Our target is SepF, a cell division protein from Actinomycetes, and the sequence we work with is: MVKTLHPQNYADVYHVGDYFRQGNSVLMDLSALPNAEARQLVDFAAGMVVARDGSMERVASKVFLLTHPKEDA

Our binder is a nanobody, numbered sequentially along its chain, and it starts as: QVQLVESGGGSVQAGGSLRLSCAASGRTSSILFMAWFRQAPGKERENVAVIVLDGGATYYAESVKGRFTISRDNAKNTVYLQMNSLKPEDTAVYYCAASERSDDYVYSKNSFDYWGQGTQVTVSS

In silico complex, binder last:
Amino acid sequence: MVKTLHPQNYADVYHVGDYFRQGNSVLMDLSALPNAEARQLVDFAAGMVVARDGSMERVASKVFLLTHPKEDA
Amino acid sequence: QVQLVESGGGSVQAGGSLRLSCAASGRTSSILFMAWFRQAPGKERENVAVIVLDGGATYYAESVKGRFTISRDNAKNTVYLQMNSLKPEDTAVYYCAASERSDDYVYSKNSFDYWGQGTQVTVSS
Repeated sequence: MVKTLHPQNYADVYHVGDYFRQGNSVLMDLSALPNAEARQLVDFAAGMVVARDGSMERVASKVFLLTHPKEDA
Repeated sequence: QVQLVESGGGSVQAGGSLRLSCAASGRTSSILFMAWFRQAPGKERENVAVIVLDGGATYYAESVKGRFTISRDNAKNTVYLQMNSLKPEDTAVYYCAASERSDDYVYSKNSFDYWGQGTQVTVSS
């Protein structure tokens, strides 16, 4: 399932982590954040996806898609 | 260019501890995260731990949670893997790896551009 999230601050990254660990794909829209804070969330998400054999890609200016390995879908 | 040098491997009895070090040199300012991988004989290489250098977020493989700790030395470009309560199943060659921040924001296990030579860890029963 794809969960769309709009983090309002860095602490919201833990919700991104929770949904991803539950097996969801996450569409992470960082448009509400200043660029420096958005970069921090991207760094967090990057570490998380590589650690769980997943992937991350940018789908729009400040919108990122986090996915799990496709073999289970 | 970044060079990674592992050290601290060796032989230890089950229940023992080892601390691996990975020193990074070269153009280290662009490194986003570093990780430890391991490869046991006859098995695929697997991620053990990841640390995001800015902010310090850490991630662990389920098989090592509670026993291994990844950390870094902010004054040196060095990342550590503290391995406690070692089991024979932890026997493997351990590799340090690093990934640069990507301008296109594509990240996966294939994003690790730099790898160390590997250090052998052997845990006897």

The site on the target begins with a helical stretch from R39 to R52, which mixes charged residues with nonpolar ones such as F44, A46, V50 and A51. It continues through a loop at D53 and G54 into strand residues S55 to R58 and F64. Both chains have a V50, so we will say whose we mean.

Every structure and outcome here is a computational prediction, and none comes from an assay. We compare each variant with the parent sequence, meaning the best design so far.

## Variant 1: position 107

We begin in CDR3 with Y107K, and predicted affinity is lower. The binder's Y107 rests against the target's A46 and M56, and its backbone hydrogen-bonds to that of M56. With lysine, no reliable binding mode emerges. Lysine has the same backbone groups, so the likelier problem is a flexible, charged side chain on a nonpolar patch. We keep the tyrosine.

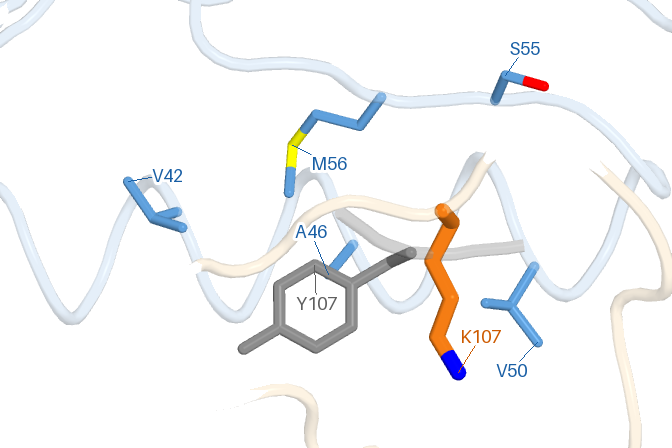
Y107K near the target's A46, V50 and M56, with the old side chain in gray, the new one in orange and target residues in blue. Throughout, dashed lines are the polar contacts of just the one model drawn; the text goes by what most predictions agree on, which may be fewer bonds.

## Variant 2: positions 59 and 109

Y59W in CDR2, together with K109R in CDR3, is predicted to be advantageous. Tryptophan gives up the tyrosine's hydrogen bond to the backbone of the target's F44, but still covers F44, G47, M48 and A51. Arginine preserves the salt bridge to the target's D53, and the binder's Y60 gains a backbone hydrogen bond to the target's R52. A broader ring may suit that nonpolar helix face, though we cannot divide the credit. Both substitutions enter the parent sequence.

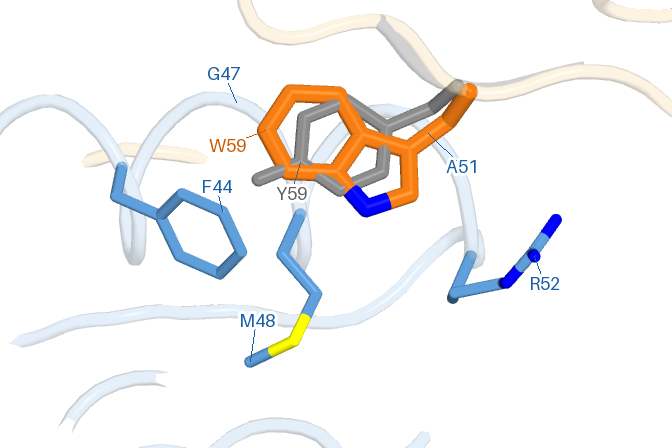
Y59W beside the target's F44, G47, M48 and A51.

## Variant 3: positions 59 and 109

Now take W59Y with R109G. Predicted affinity is much lower, and the binder cannot be placed with any certainty. The starting design had a defined interface with Y59, and this variant differs from it only by glycine in place of K109. That points to position 109, where glycine removes the positive charge facing the target's D53 and may also loosen the loop.

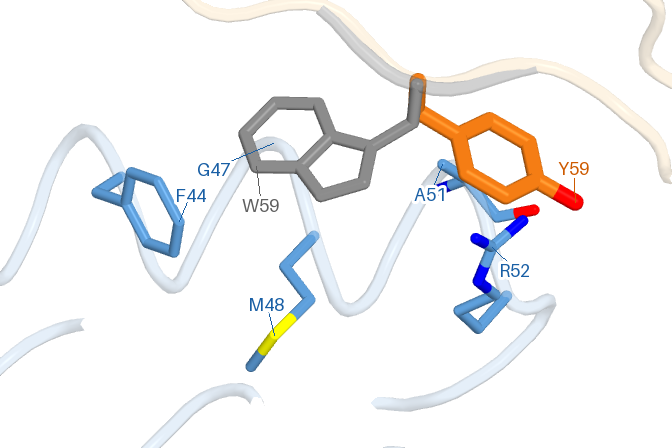
W59Y, laid onto the earlier design's pose, near the target's F44, G47, M48 and A51.

## Variant 4: position 33

In CDR1, F33Q is predicted to be severely damaging. The binder's F33 lies over the target's A46, G47 and V50, and with glutamine the model finds no convincing complex. Those target residues offer no polar side chain for an amide to pair with, so this spot seems to call for hydrophobic cover.

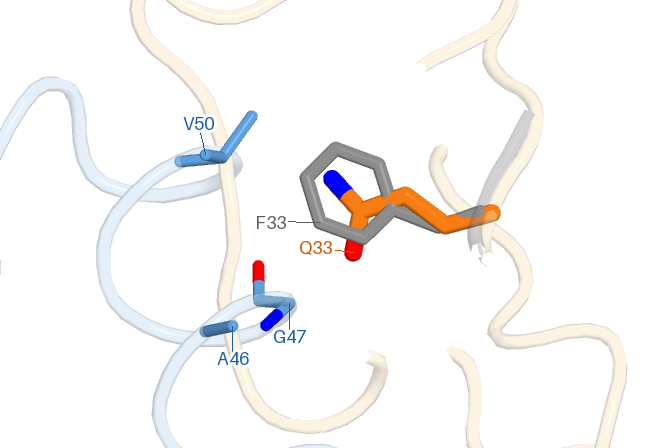
F33Q, laid onto the earlier design's pose, by the target's A46, G47 and V50.

## Variant 5: positions 101 and 108

Combining R101P and S108F in CDR3 makes predicted affinity far lower. In the parent sequence, R101 forms a salt bridge with the target's D43, while also sitting near the positive R39, and S108 leans on the target's S55. The variant has no dependable placement. Proline removes the charge and constrains the backbone, and phenylalanine may crowd the strand. Either could be responsible.

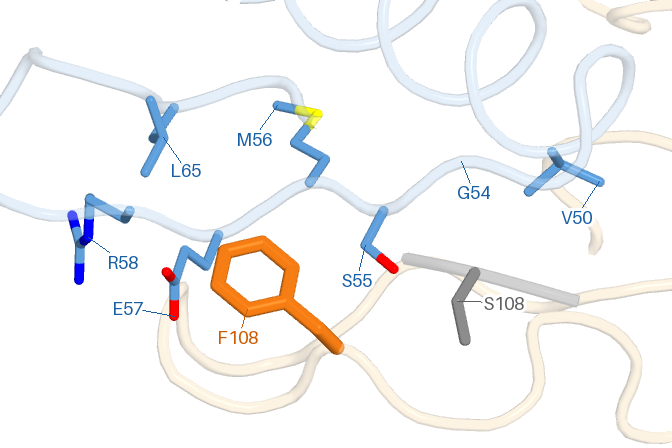
S108F, laid onto the earlier design's pose, with the target's V50 and G54 through R58.

## Variant 6: positions 33 and 50

F33Y with V50I is predicted to be damaging. The binder's Y33 still meets the target's A46 and V50 but loses G47. Its I50, in CDR2, keeps the target's A51 and now reaches the target's V50 too. Meanwhile, the backbone hydrogen bond from the binder's Y60 to the target's R52 disappears. Both side chains grow, perhaps nudging the binder off its best fit, so an added contact need not mean a better design.

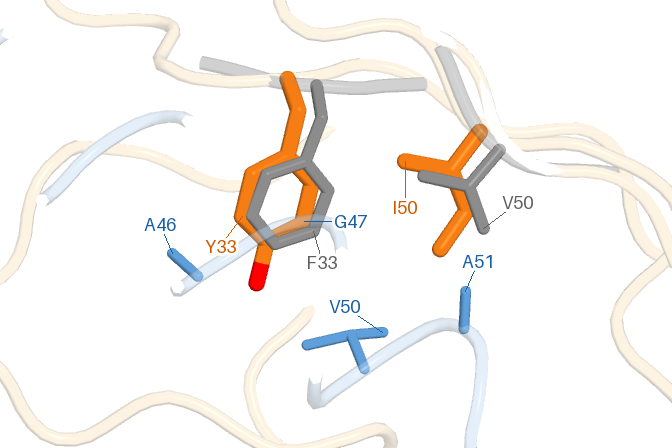
F33Y and V50I facing the target's A46, G47, V50 and A51.

## Variant 7: positions 32 and 103

With L32N in CDR1 and D103L in CDR3, predicted affinity is sharply lower. The binder's L32 sits against the target's D43, whereas its D103 has no lasting contact with SepF. The new model does not settle into a trustworthy arrangement. Asparagine may lose the leucine's snug fit, or the aspartate may matter for the shape of CDR3; this pair cannot tell us which.

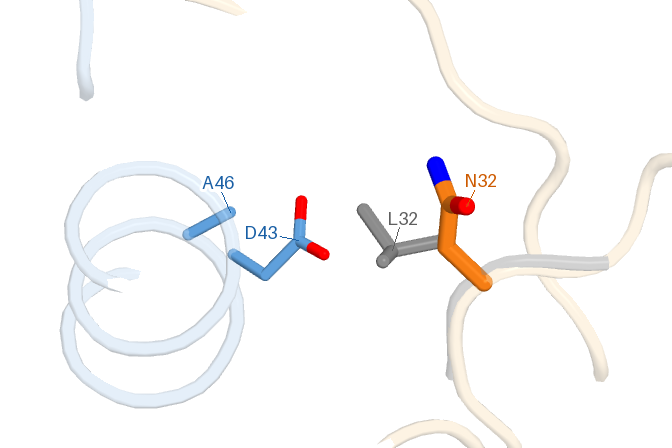
L32N, laid onto the earlier design's pose, near the target's D43 and A46.

## Variant 8: position 113

For D113S, in CDR3, predicted affinity is higher. Neither aspartate nor serine makes a persistent contact with the target, but the binder's R109 now also presses against the target's V50. Removing a nearby negative charge might let the arginine or its loop settle differently, although the contacts do not establish a cause. S113 joins the parent sequence.

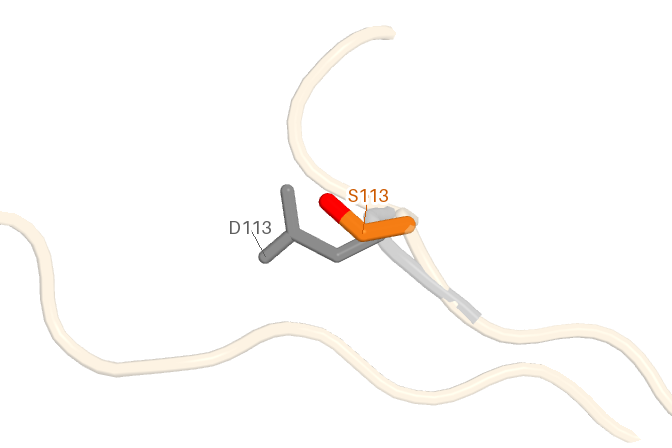
D113S, with no target residue close enough to be drawn.

## Variant 9: positions 57 and 101

The pair A57L and R101G is predicted to be highly damaging. The binder's A57, in CDR2, touches the target's F44, and in the current parent R101 only grazes the target's R39 and D43. With both replaced, the binding mode is uncertain. Leucine may be too large for the space beside F44, and glycine may make CDR3 too flexible.

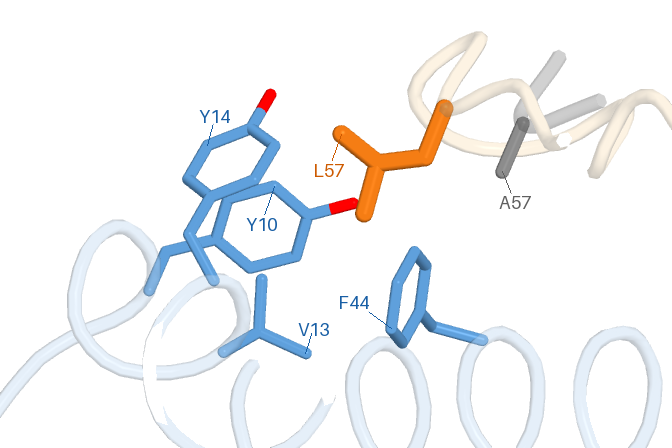
A57L among the target's Y10, V13, Y14 and F44.

## Variant 10: position 101

R101Q, on its own, gives a much lower predicted affinity. Glutamine loses even the arginine's faint contact with the target's R39 and D43. Further away, the binder's R109 loses its hydrogen bonds to the backbone of the target's V50 and A51, along with its packing against that valine. The local change looks too small to explain this, so R101 may help position CDR3 as well as offering a charge to D43.

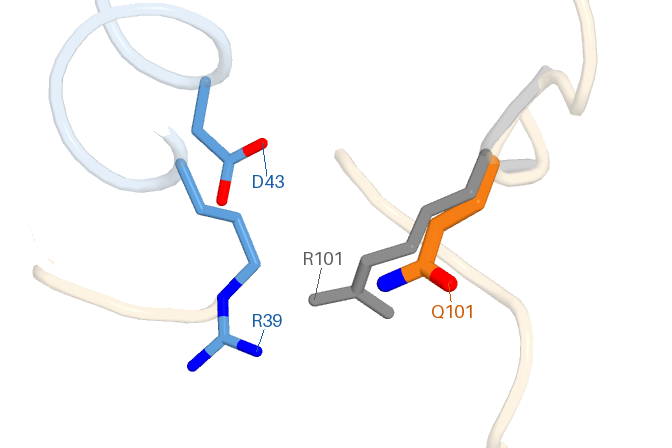
R101Q beside the target's R39 and D43.

## Variant 11: positions 107 and 108

Predicted affinity is far lower when we combine Y107S and S108I. The binder's Y107 covers the target's A46 and M56, while S108 just brushes the target's V50, G54 and S55. The variant yields no credible docking. Serine plausibly leaves the nonpolar patch uncovered, and a branched isoleucine next door could disturb the backbone pairing with M56.

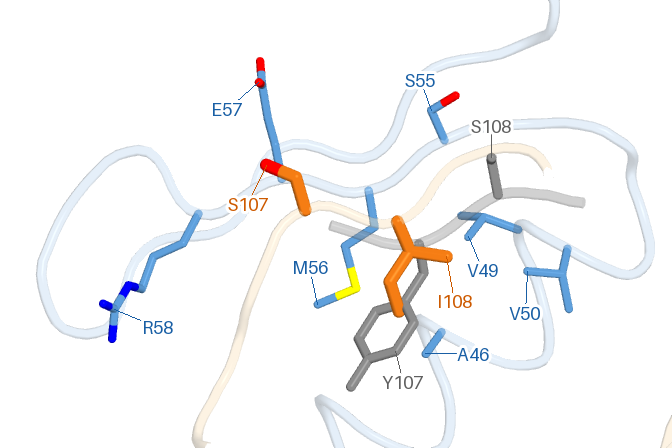
Y107S and S108I, laid onto the earlier design's pose, near the target's A46, V50, S55 and M56.

## Variant 12: position 109

R109P is predicted to do severe damage. The arginine forms a salt bridge with the target's D53, lies against the target's V50, and hydrogen-bonds to the backbone of that valine and A51. Proline can supply neither the charge nor the hydrogen bonds. The binder adopts a different orientation, with P109 only skimming the target's R58, which suggests that R109 anchors it at the end of the helix.

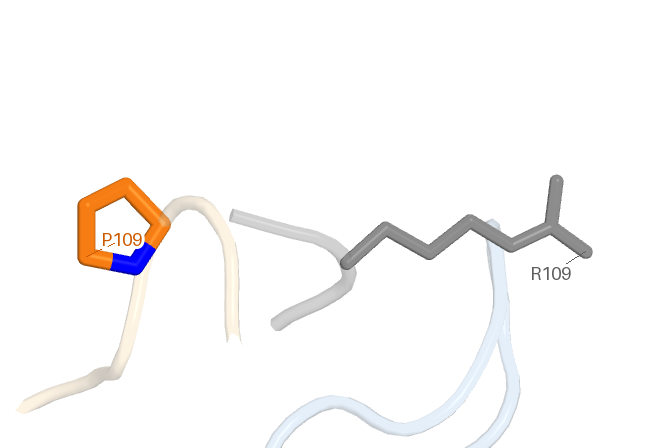
R109P, with the old binder laid onto the new pose and no target residue close enough to be drawn.

## Variant 13: positions 107 and 109

Next come Y107F and R109Y, and predicted affinity is much lower. No well-defined complex remains. Phenylalanine retains the ring that lay on the target's A46 and M56, while tyrosine at 109 cannot form the salt bridge to the target's D53. The lost charge is the likelier cause, but we cannot rule out a role for the hydroxyl of Y107.

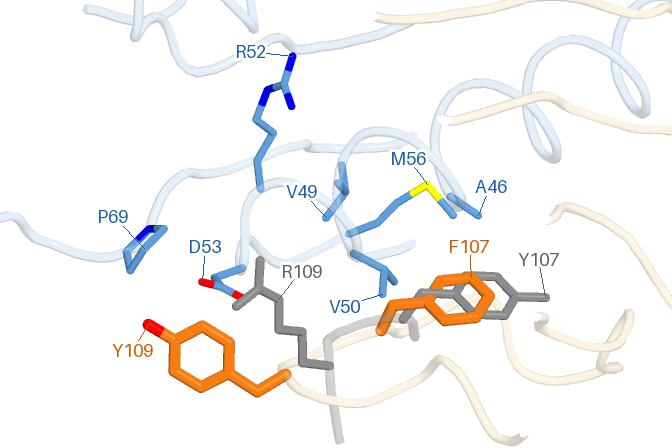
Y107F and R109Y with the target's A46, V50, D53 and M56.

## Variant 14: positions 106 and 112

Two CDR3 substitutions, V106T and F112D, are together predicted to be very damaging. The binder's V106 has only a glancing contact with the target's M56, while F112 rests on the target's V50. The variant's position on SepF is unresolved. Putting a charge against that valine is probably costly, though the more polar threonine may contribute.

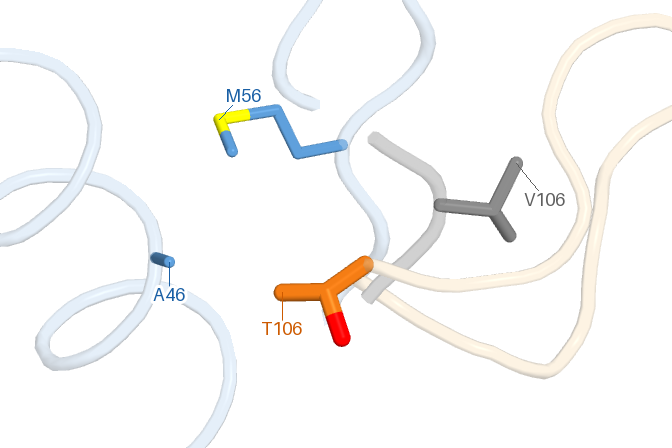
V106T near the target's A46 and M56.

## Variant 15: positions 33 and 105

With F33L and Y105F, predicted affinity is higher. The binder's L33 covers the target's A46, G47 and V50, as phenylalanine did. Its F105, in CDR3, keeps the tyrosine's contacts with the target's V42, R58 and F64. Since the partners are unchanged, they explain neither the gain nor which substitution brings it. It does appear that 33 needs no ring and 105 needs no hydroxyl. We carry both forward.

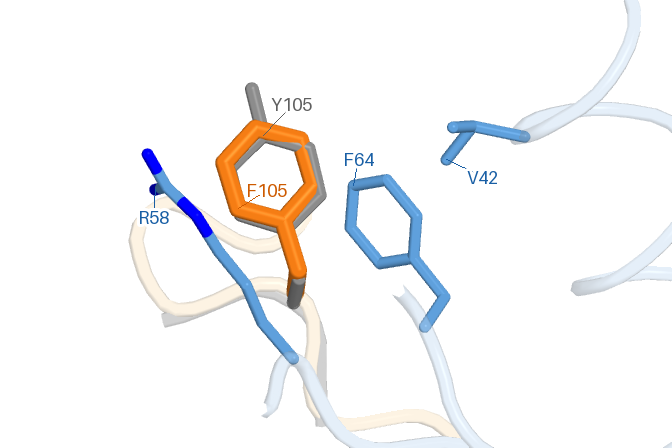
Y105F against the target's V42, R58 and F64.

## Variant 16: positions 107 and 112

Y107D paired with F112L has lower predicted affinity. Aspartate loses the contacts with the target's A46 and M56, including the backbone hydrogen bond, and L112 hardly reaches the target's V50. The binder moves on the site: its L33 leaves the target's G47, and its R109 loses the salt bridge to the target's D53. A short, charged residue seems poorly suited to the patch that Y107 covered.

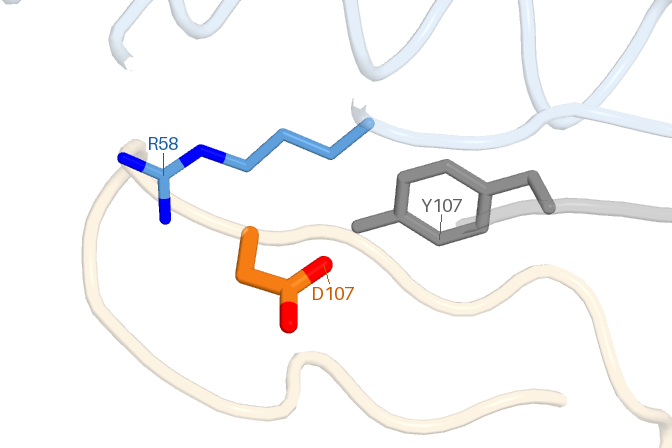
Y107D, with the old binder laid onto the new pose, near the target's R58.

## Variant 17: position 112

F112L alone is predicted to be advantageous. Leucine keeps the hydrophobic contact with the target's V50, although the binder's L33 no longer touches the target's G47. The smaller side chain may simply fit better, but the contacts give no clear reason. The comparison does implicate Y107D in the previous variant's decline. L112 becomes part of the parent sequence.

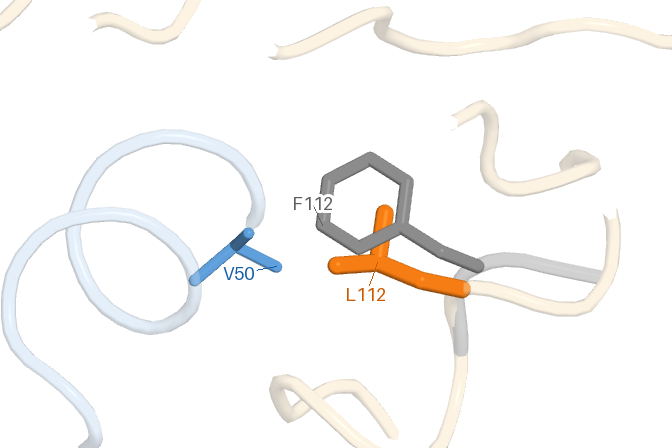
F112L next to the target's V50.

## Variant 18: positions 105 and 107

F105L plus Y107M is predicted to be damaging. Methionine keeps the target's A46 and M56, preserves the backbone hydrogen bond, and extends to the target's V49 and V50. Leucine at 105, however, loses the target's V42, R58 and F64 and only brushes M56. The missing ring at 105 is a plausible cause, although neither substitution is tested alone.

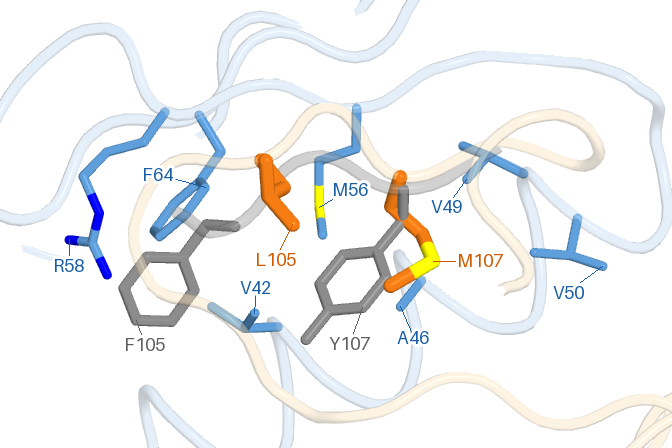
F105L and Y107M among the target's V42, A46, V49, V50, M56, R58 and F64.

## Variant 19: positions 33 and 52

For L33V with V52R, predicted affinity is far lower. In the parent sequence, L33 meets the target's A46 and V50, and V52, in CDR2, sits against the target's D43. An arginine might in principle pair with that aspartate, yet the model gives no reliable complex. It may be too bulky here, or valine at 33 may be too short to reach the helix.

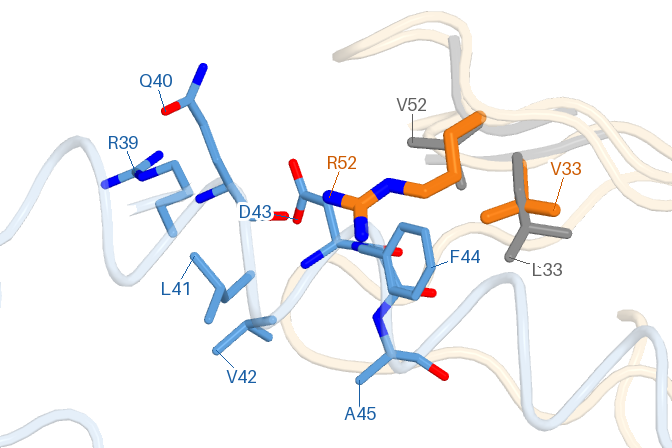
V52R and L33V, laid onto the earlier design's pose, by the target's R39 through A45.

## The resulting design

The best design overall is variant 17, which carries F33L, Y59W, Y105F, K109R, F112L and D113S. Its predicted affinity is much higher than that of the starting nanobody, and its interface is modelled with confidence. Its sequence is: QVQLVESGGGSVQAGGSLRLSCAASGRTSSILLMAWFRQAPGKERENVAVIVLDGGATWYAESVKGRFTISRDNAKNTVYLQMNSLKPEDTAVYYCAASERSDDFVYSRNSLSYWGQGTQVTVSS

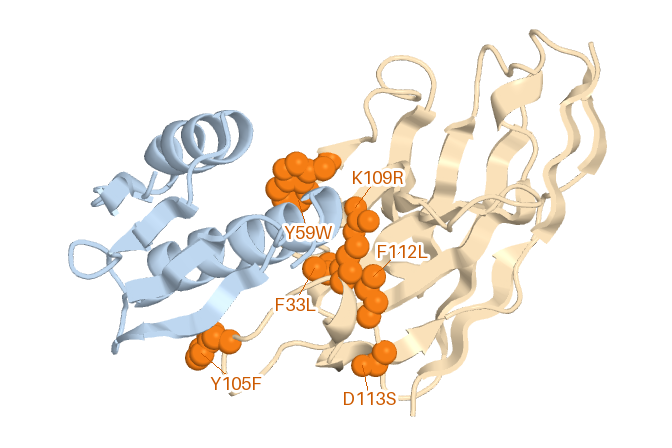
The whole final complex, with the target in pale blue, the binder in pale orange and the side chains that differ from the start as orange spheres.

So what does SepF want from a binder? The predictions favor hydrophobic cover along its helix. The binder's W59 spans the target's F44, G47, M48 and A51, its L33 meets A46 and V50, and its L112 meets that same valine. Leucine is enough at both 33 and 112.

Toward the strands, they favor an aromatic ring at binder position 105, against the target's V42, R58 and F64. They also favor tyrosine at 107, covering the target's A46 and M56 while pairing with the M56 backbone.

They favor arginine on either side of this nonpolar surface. In the final model, the binder's R101 forms a salt bridge with the target's D43, and its R109 engages the target's D53 and the backbone at the end of the helix. Just off the interface, serine is preferred to aspartate at 113.

The clearest things to avoid are a polar residue like glutamine at 33, a charge at 107, and the loss of positive charge at 101 or 109. Larger side chains at binder positions 50, 52, 57 and 108 also accompany lower predicted affinity, but we only see them alongside other substitutions, so that warning is more tentative.